User: The target is an AN1-type domain-containing protein from unclassified Chloroflexota.

Target sequence: MALHCEKGLLPFSCREPVVEQCIYCGKHFCVKHGHVEKASCNNIICSRNYKRDRAFKERELWEEERRRVGLERNASNLCGSPECINEVYVACGHCEVLFCPNHVSRCTFSFNTYSRRTTTRVQGDITLCEACKPHLKEYKRDHYE

Starting minibinder: GEIRMLQILLEMVRQMARKERVDPNDLDWLLQTVADYLGLEKAEIIQDPKFDPESPEDAARVLRRMIRLVERRIRRARAAQ

Predicted complex (target, then binder):
Amino acid sequence: MALHCEKGLLPFSCREPVVEQCIYCGKHFCVKHGHVEKASCNNIICSRNYKRDRAFKERELWEEERRRVGLERNASNLCGSPECINEVYVACGHCEVLFCPNHVSRCTFSFNTYSRRTTTRVQGDITLCEACKPHLKEYKRDHYE
Amino acid sequence: GEIRMLQILLEMVRQMARKERVDPNDLDWLLQTVADYLGLEKAEIIQDPKFDPESPEDAARVLRRMIRLVERRIRRARAAQ
Repeated sequence: MALHCEKGLLPFSCREPVVEQCIYCGKHFCVKHGHVEKASCNNIICSRNYKRDRAFKERELWEEERRRVGLERNASNLCGSPECINEVYVACGHCEVLFCPNHVSRCTFSFNTYSRRTTTRVQGDITLCEACKPHLKEYKRDHYE
Repeated sequence: GEIRMLQILLEMVRQMARKERVDPNDLDWLLQTVADYLGLEKAEIIQDPKFDPESPEDAARVLRRMIRLVERRIRRARAAQ
């Protein structure tokens, strides 16, 4: 374990006491070179990774809460979209909440499967609600065998 | 002394500026080192809210600015002798 902040290049090494280790680069940092509450040093790349990870986690929590509310509305035969008064029609293929026709879309996709001798184009579709549309890209990913 | 340390810092920045490709992590470590030694914030050196350390153009611009800042400090230190 480092006794001093690992930020800085020789001969300009930081000599301040360690307060935390950055989870992104693994370097130990002092109060001047990072944020204990984020477990991240103030390196631009590490800070960017922290912001991306936080945004991803916040989106996941938002989607989970939206799914929970949607399922509660489905129990009363209501579209999963907040404040919608329409009745259920079809499930979102990603979150499985039921929605009315106005709050889902049939999304098409295609991707390639690569094997040693062949490339095969696969086509399909999935019904997605507005909240899950960003997940369409997950169905477009090529597969390598 | 101060002038010798600034000369070492200047050479470190110049060596990185001469590279065809600059590792974004190495750039940020050097940027932090320069900022700390000169008593500046990284933002004061970068001066671009859209700065991308993975952009070769952005890296080159920041490296040139660091050279200018260190050279200016050396001139000031020499004038004070």

How does this design sit on the target?

Model: The structures and effects described here are a model's predictions, plausible but unverified by experiment.

The binder's first helix gathers M5, I8, L9 and M12 around a hydrophobic target loop containing L9, P11 and F12. Its second helix meets that loop with L30, T33 and Y37, while D28, Q32 and D36 form hydrogen bonds with target N43, N42 and H33, respectively. A binder loop rests against target I44.

User: What happens with L31Y and F51N in the binder?

Model: L31, in the second helix, only grazes target I44, while loop residue F51 lies against it. The modelled interaction gets weaker. The mutant cannot be placed reliably, but losing aromatic cover over target I44 may contribute.

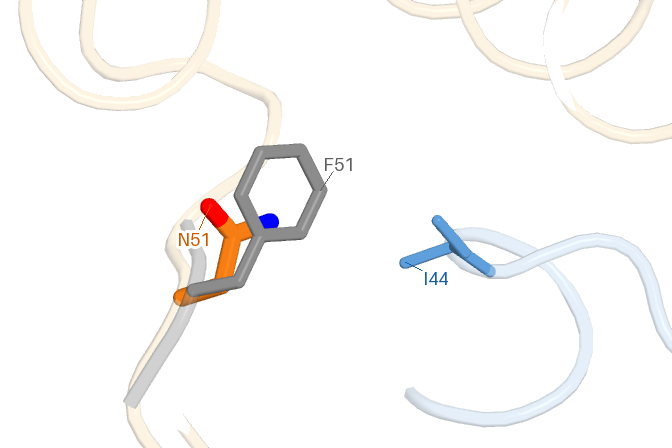
Binder change F51N beside target I44, with the old side chain gray, the new one orange and the target blue. The close-ups each come from a single predicted structure, whose polar contacts are dashed; some don't hold up in repeat predictions, and the text doesn't count them.

User: What about Q15A and Q47G?

Model: Neither Q15 in the first helix nor Q47 in a loop touches the target steadily. The pair is predicted to be harmless, but brings no gain and is not kept. Their replacements make no lasting contact either, which probably explains this.

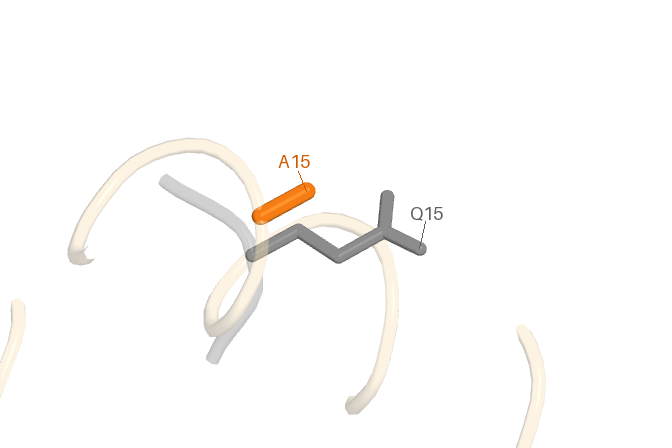
Binder change Q15A, with no target residue near enough to draw.

User: And M12E with K42E?

Model: Binder M12 nestles against target L9 and F12, and K42, in the third helix, hydrogen-bonds to the backbone of target N42. These changes are predicted to diminish binding. No dependable arrangement emerges, though glutamate plausibly suits neither a greasy patch nor a role as hydrogen-bond donor.

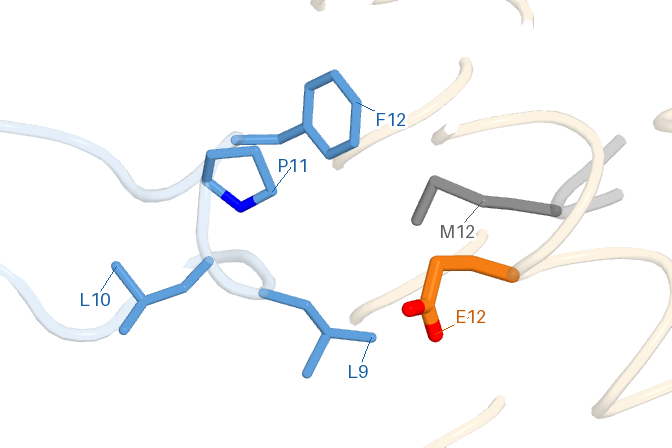
Binder change M12E with target L9, L10, P11 and F12.

User: How do D28E and E54D fare?

Model: D28 hydrogen-bonds to target N43 and the backbone of I44, while the binder's loop residue E54 has no steady partner. The pair is predicted to be harmful. Its contacts are uncertain, but glutamate's extra carbon may overshoot the bonds that D28 makes.

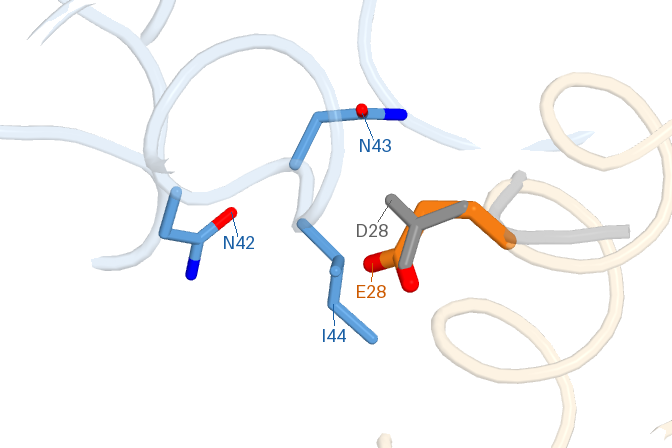
Binder change D28E with target N42, N43 and I44.

User: What if M12Q accompanies Y37K?

Model: Binder M12 and Y37 both touch target F12, and M12 also reaches target L9. The result is a weaker modelled interaction. The docking is unresolved; polar and charged tips presumably shelter this loop less well.

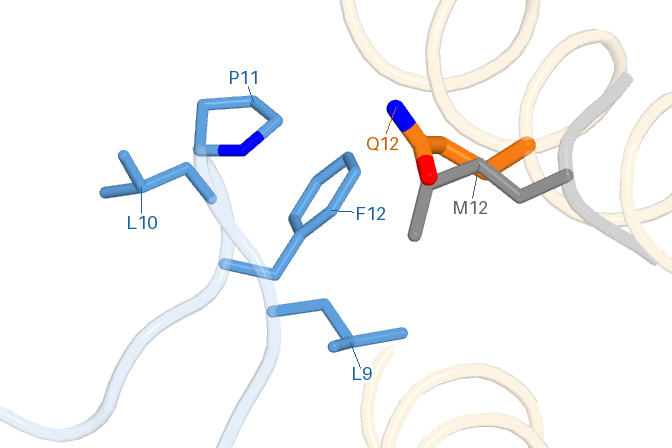
Binder change M12Q near target L9, P11 and F12.

User: What do M5V and Q32Y do?

Model: M5 covers target P11 and F12, while Q32 leans on target H33 and bonds to N42. Predicted binding diminishes. With no trustworthy placement, one can only infer that valine lacks reach or that tyrosine fits the polar site poorly.

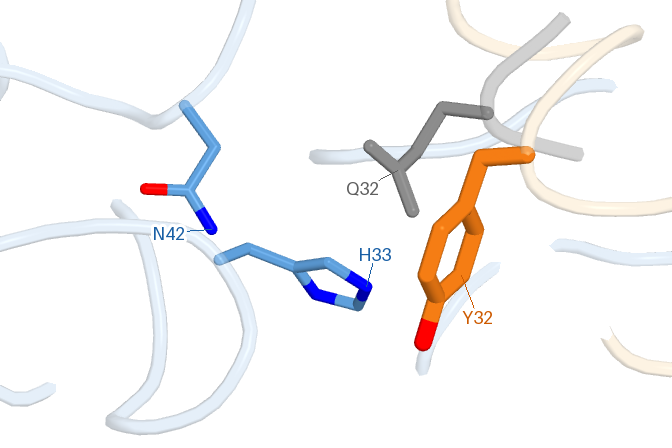
Binder change Q32Y with target H33 and N42.

User: How about D28Q and Y37W?

Model: D28 engages target N43 and I44, and Y37 flanks target F12. The modelled interaction gets much weaker, with no clear bound arrangement. Target I44 begins a helix, where exposed backbone NH groups often favor a short acidic partner, so glutamine may be a poor substitute. Tryptophan's bulk could also matter.

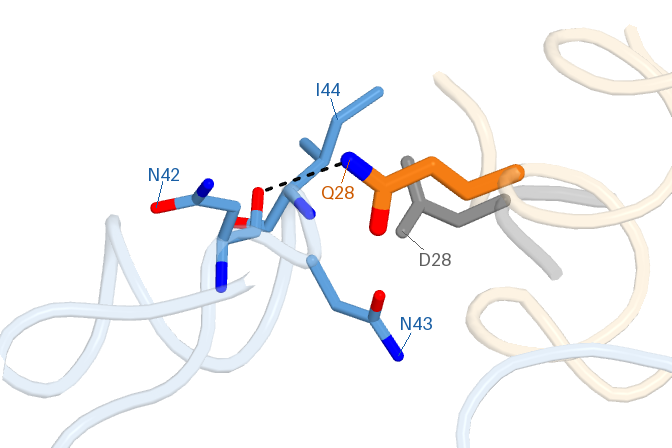
Binder change D28Q with target N42, N43 and I44.

User: And I8V with L9W?

Model: Binder I8 contacts target P11 and F12, and binder L9 also meets F12. Together the changes are predicted to be very harmful. The new contacts are unknown, but shrinking one side chain and enlarging its neighbor could distort the cradle around target F12.

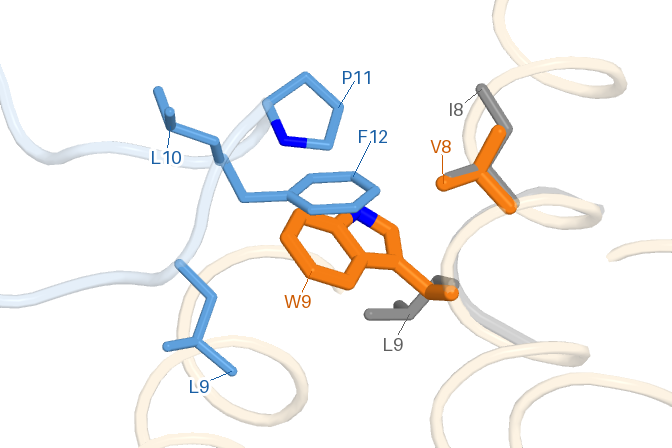
Binder changes I8V and L9W, overlaid on the earlier pose, near target P11 and F12.

User: What comes of L30W and Q32N?

Model: L30 sits against target L9, and Q32 spans target H33 and N42. This mutant is predicted to diminish binding. Its position is uncertain; tryptophan might crowd the loop, or asparagine might fall short of glutamine's partners.

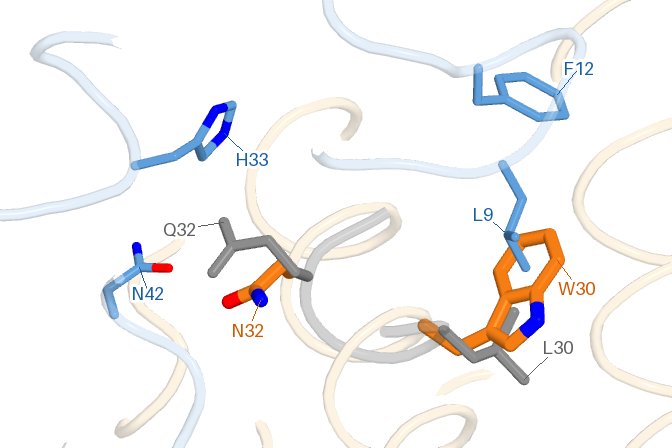
Binder changes Q32N and L30W with target L9, F12, H33 and N42.

User: Suppose Q32Y is paired with T33L?

Model: Q32 bonds to target N42, while T33 touches target F12 and hydrogen-bonds to the backbone of target L9. A much weaker modelled interaction follows. No reliable structure shows why, although leucine lacks the hydroxyl that threonine can offer a backbone.

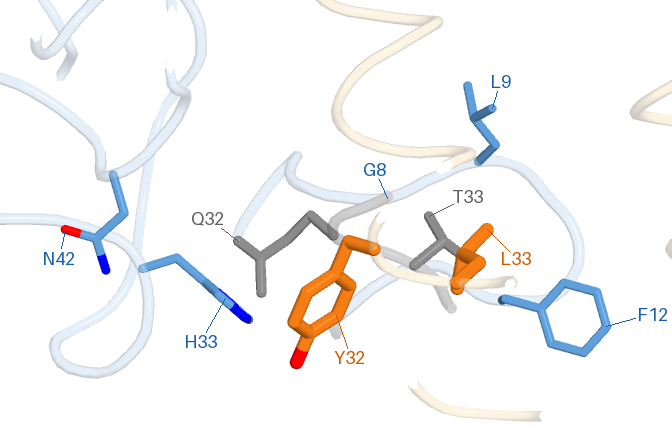
Binder changes T33L and Q32Y with target L9, F12, H33 and N42.

User: What about D28N and T33V?

Model: D28 and T33 each bond to target backbone, at I44 and L9 respectively. The pair is predicted to diminish binding sharply, and the complex is poorly defined. Both replacements roughly preserve shape, which suggests that the charge, the hydroxyl or both are important.

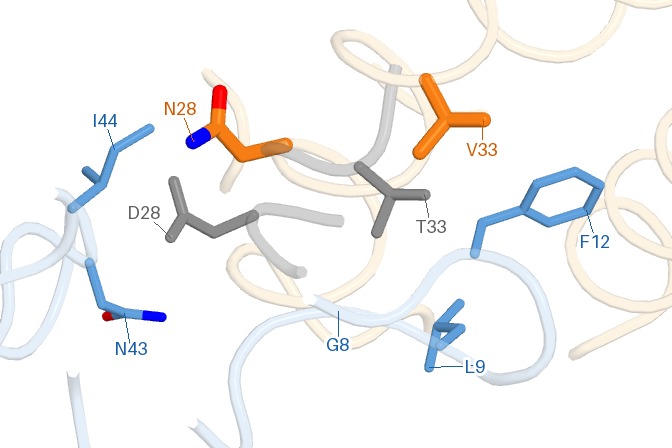
Binder changes D28N and T33V with target L9, F12, N43 and I44.

User: How do K42N and E54N compare?

Model: Binder K42 bonds to the backbone of target N42, and E54 has no regular contact. Predicted binding is essentially unchanged, so the starting design stays. The binder's new N42 only brushes target N42, and N54 remains free. Binder D28 trades its bond to target N43 for one to the I45 backbone, and Q32 leaves target H33. The lysine's bond therefore looks dispensable.

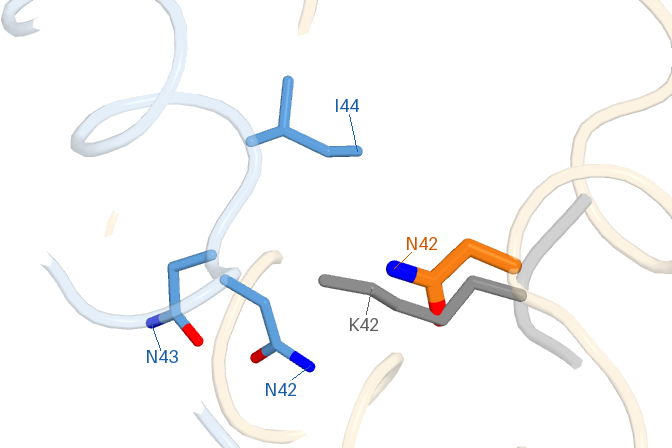
Binder change K42N with target N42, N43 and I44.

User: And M5Q with D28H?

Model: M5 lies over target P11 and F12, and D28 holds target N43 and I44. These changes are predicted to be strongly harmful. The geometry is unsettled, but a bulky histidine probably cannot mimic aspartate, and glutamine offers less hydrophobic surface than methionine.

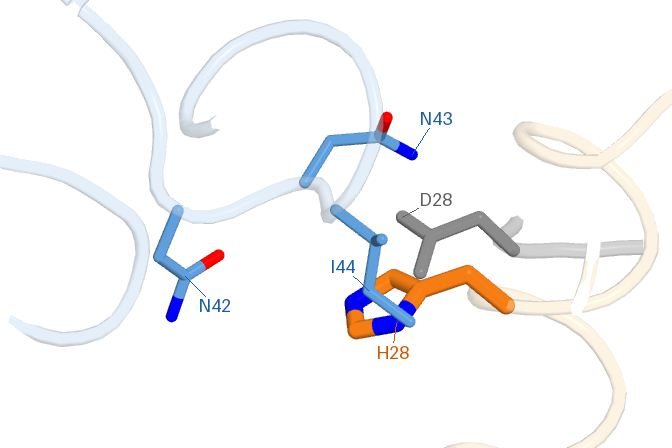
Binder change D28H with target N42, N43 and I44.

User: What happens with I8F and M12F?

Model: Binder I8 and M12 together cover target L9, P11 and F12. The modelled interaction weakens. No convincing fit emerges, perhaps because rigid rings cannot fill the same space, however hydrophobic they are.

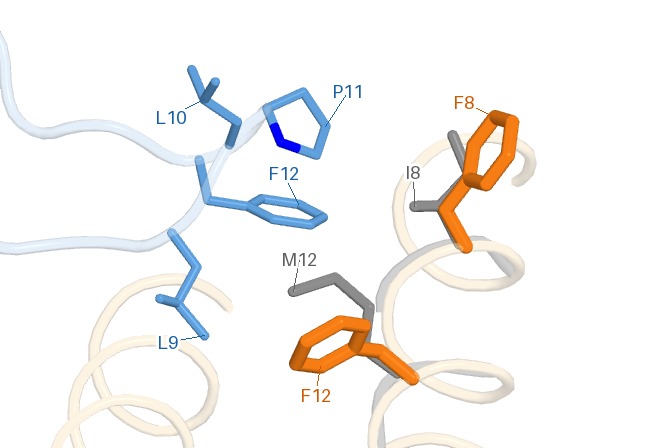
Binder changes M12F and I8F, overlaid on the earlier pose, near target L9, P11 and F12.

User: What about N25Y and D58S?

Model: N25, early in the second helix, only skims target N43 and I45. D58, in the fourth helix, has no steady contact. The pair is predicted to boost binding greatly, making this the best design so far. Y25 settles against target C25 and N43, and its backbone hydrogen-bonds to N43. Since S58 still has no partner, the ring's added packing is the likelier cause, though neither change is tested alone.

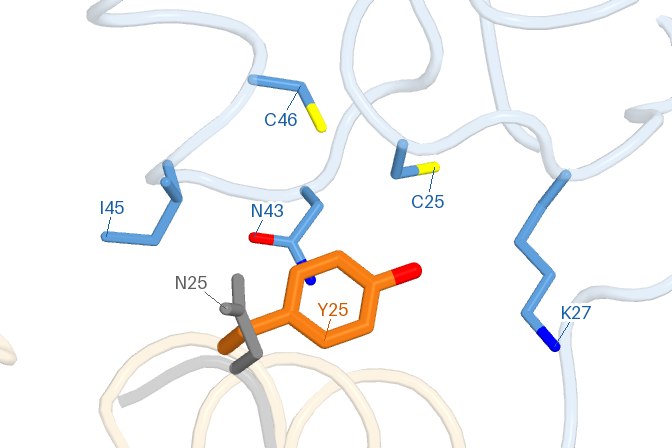
Binder change N25Y with target C25, N43 and I45.

User: On that design, what do T33L and Y37W do?

Model: T33 and Y37 both touch target F12, and T33 bonds to the backbone of target L9. The modelled interaction gets far weaker. Both replacements still meet target F12, but that backbone bond disappears. Binder Q32 and D36 also lose their contacts with target H33, and K42 its bond to target N42, suggesting that the larger side chains shift the binder.

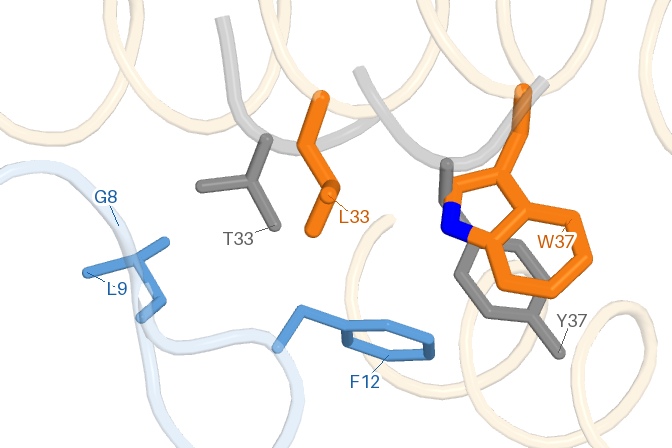
Binder changes T33L and Y37W with target G8, L9 and F12.

User: And W29D with E54D?

Model: In the best design so far, W29 on the second helix lies against target K7, G8, L9 and K27 and bonds to the G8 backbone. E54 just grazes target I45 and R48. The pair is predicted to be helpful, and both changes are carried forward.

D29 forms salt bridges with target K7 and K27, touches target L9 and bonds to N43. D54 forms a salt bridge with target R48. Matching these positive charges probably explains the gain, though the credit cannot be divided. E54D also appeared with D28E, so that earlier loss may owe more to its companion.

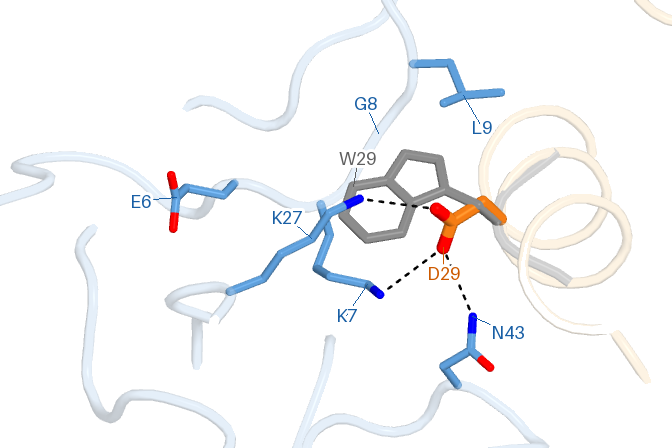
Binder change W29D with target K7, L9, K27 and N43.

User: How do Y25Q and Y37T fare?

Model: Y25 now covers target C25, N43 and I45, while Y37 borders target F12. Predicted binding diminishes. Q25 keeps the backbone bond to target N43 but loses the packing, and T37 scarcely reaches target F12. Although D28 regains a bond to target N43, that apparently cannot replace the lost aromatic surface.

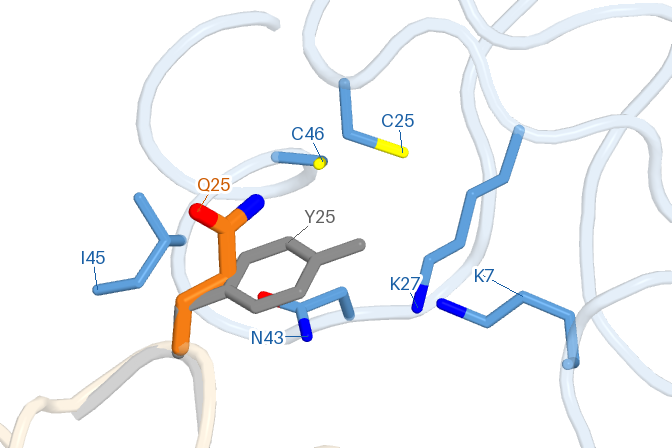
Binder change Y25Q with target C25, N43 and I45.

User: What about L9P and M12D?

Model: Binder L9 and M12 both press on target F12, with M12 also meeting target L9. This pair is predicted to be severely harmful. The mutant has no credible placement; proline likely disrupts the first helix, while aspartate would bring charge into a hydrophobic patch.

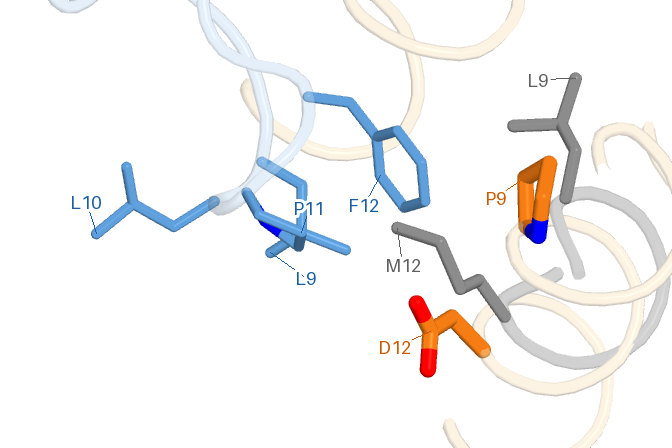
Binder changes M12D and L9P with target L9, P11 and F12.

User: Which design is best overall?

Model: It carries N25Y, W29D, E54D and D58S. Its modelled interaction is much stronger than the starting design's, and its interface is predicted with moderate confidence.

Final sequence: GEIRMLQILLEMVRQMARKERVDPYDLDDLLQTVADYLGLEKAEIIQDPKFDPDSPESAARVLRRMIRLVERRIRRARAAQ

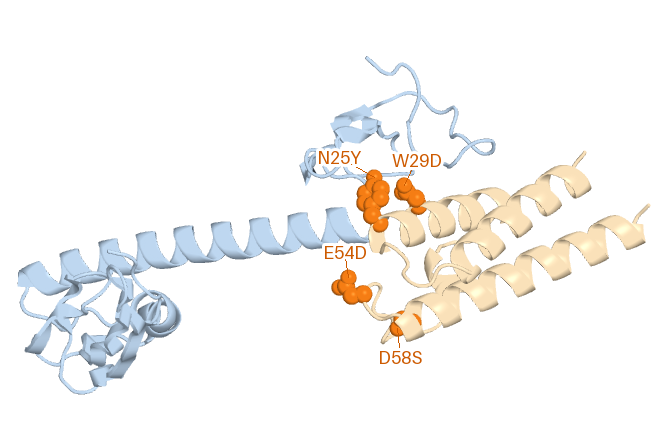
The final complex, with the target pale blue, the binder pale orange and side chains that differ from the start as orange spheres.

User: What does this target want from a binder?

Model: The predictions favor a fitted hydrophobic cradle for target L9, P11 and F12, built from binder M5, I8, L9, M12, L30 and Y37. Beside it, they favor short side chains that bond to target backbone, aspartate at binder position 28 and threonine at 33, with glutamine at 32 reaching target H33 and N42.

They also favor tyrosine at binder position 25, over target C25, N43 and I45, and aspartates at 29 and 54, facing the target's K7 and K27 pair and its R48. Binder F51 is worth keeping against target I44, whereas binder positions 15, 42 and 47 appear tolerant.

Because the changes come in pairs, these preferences are inferences. On that basis, avoid charge or extra bulk in the cradle, proline in the first helix, and even close substitutes for binder D28 and T33.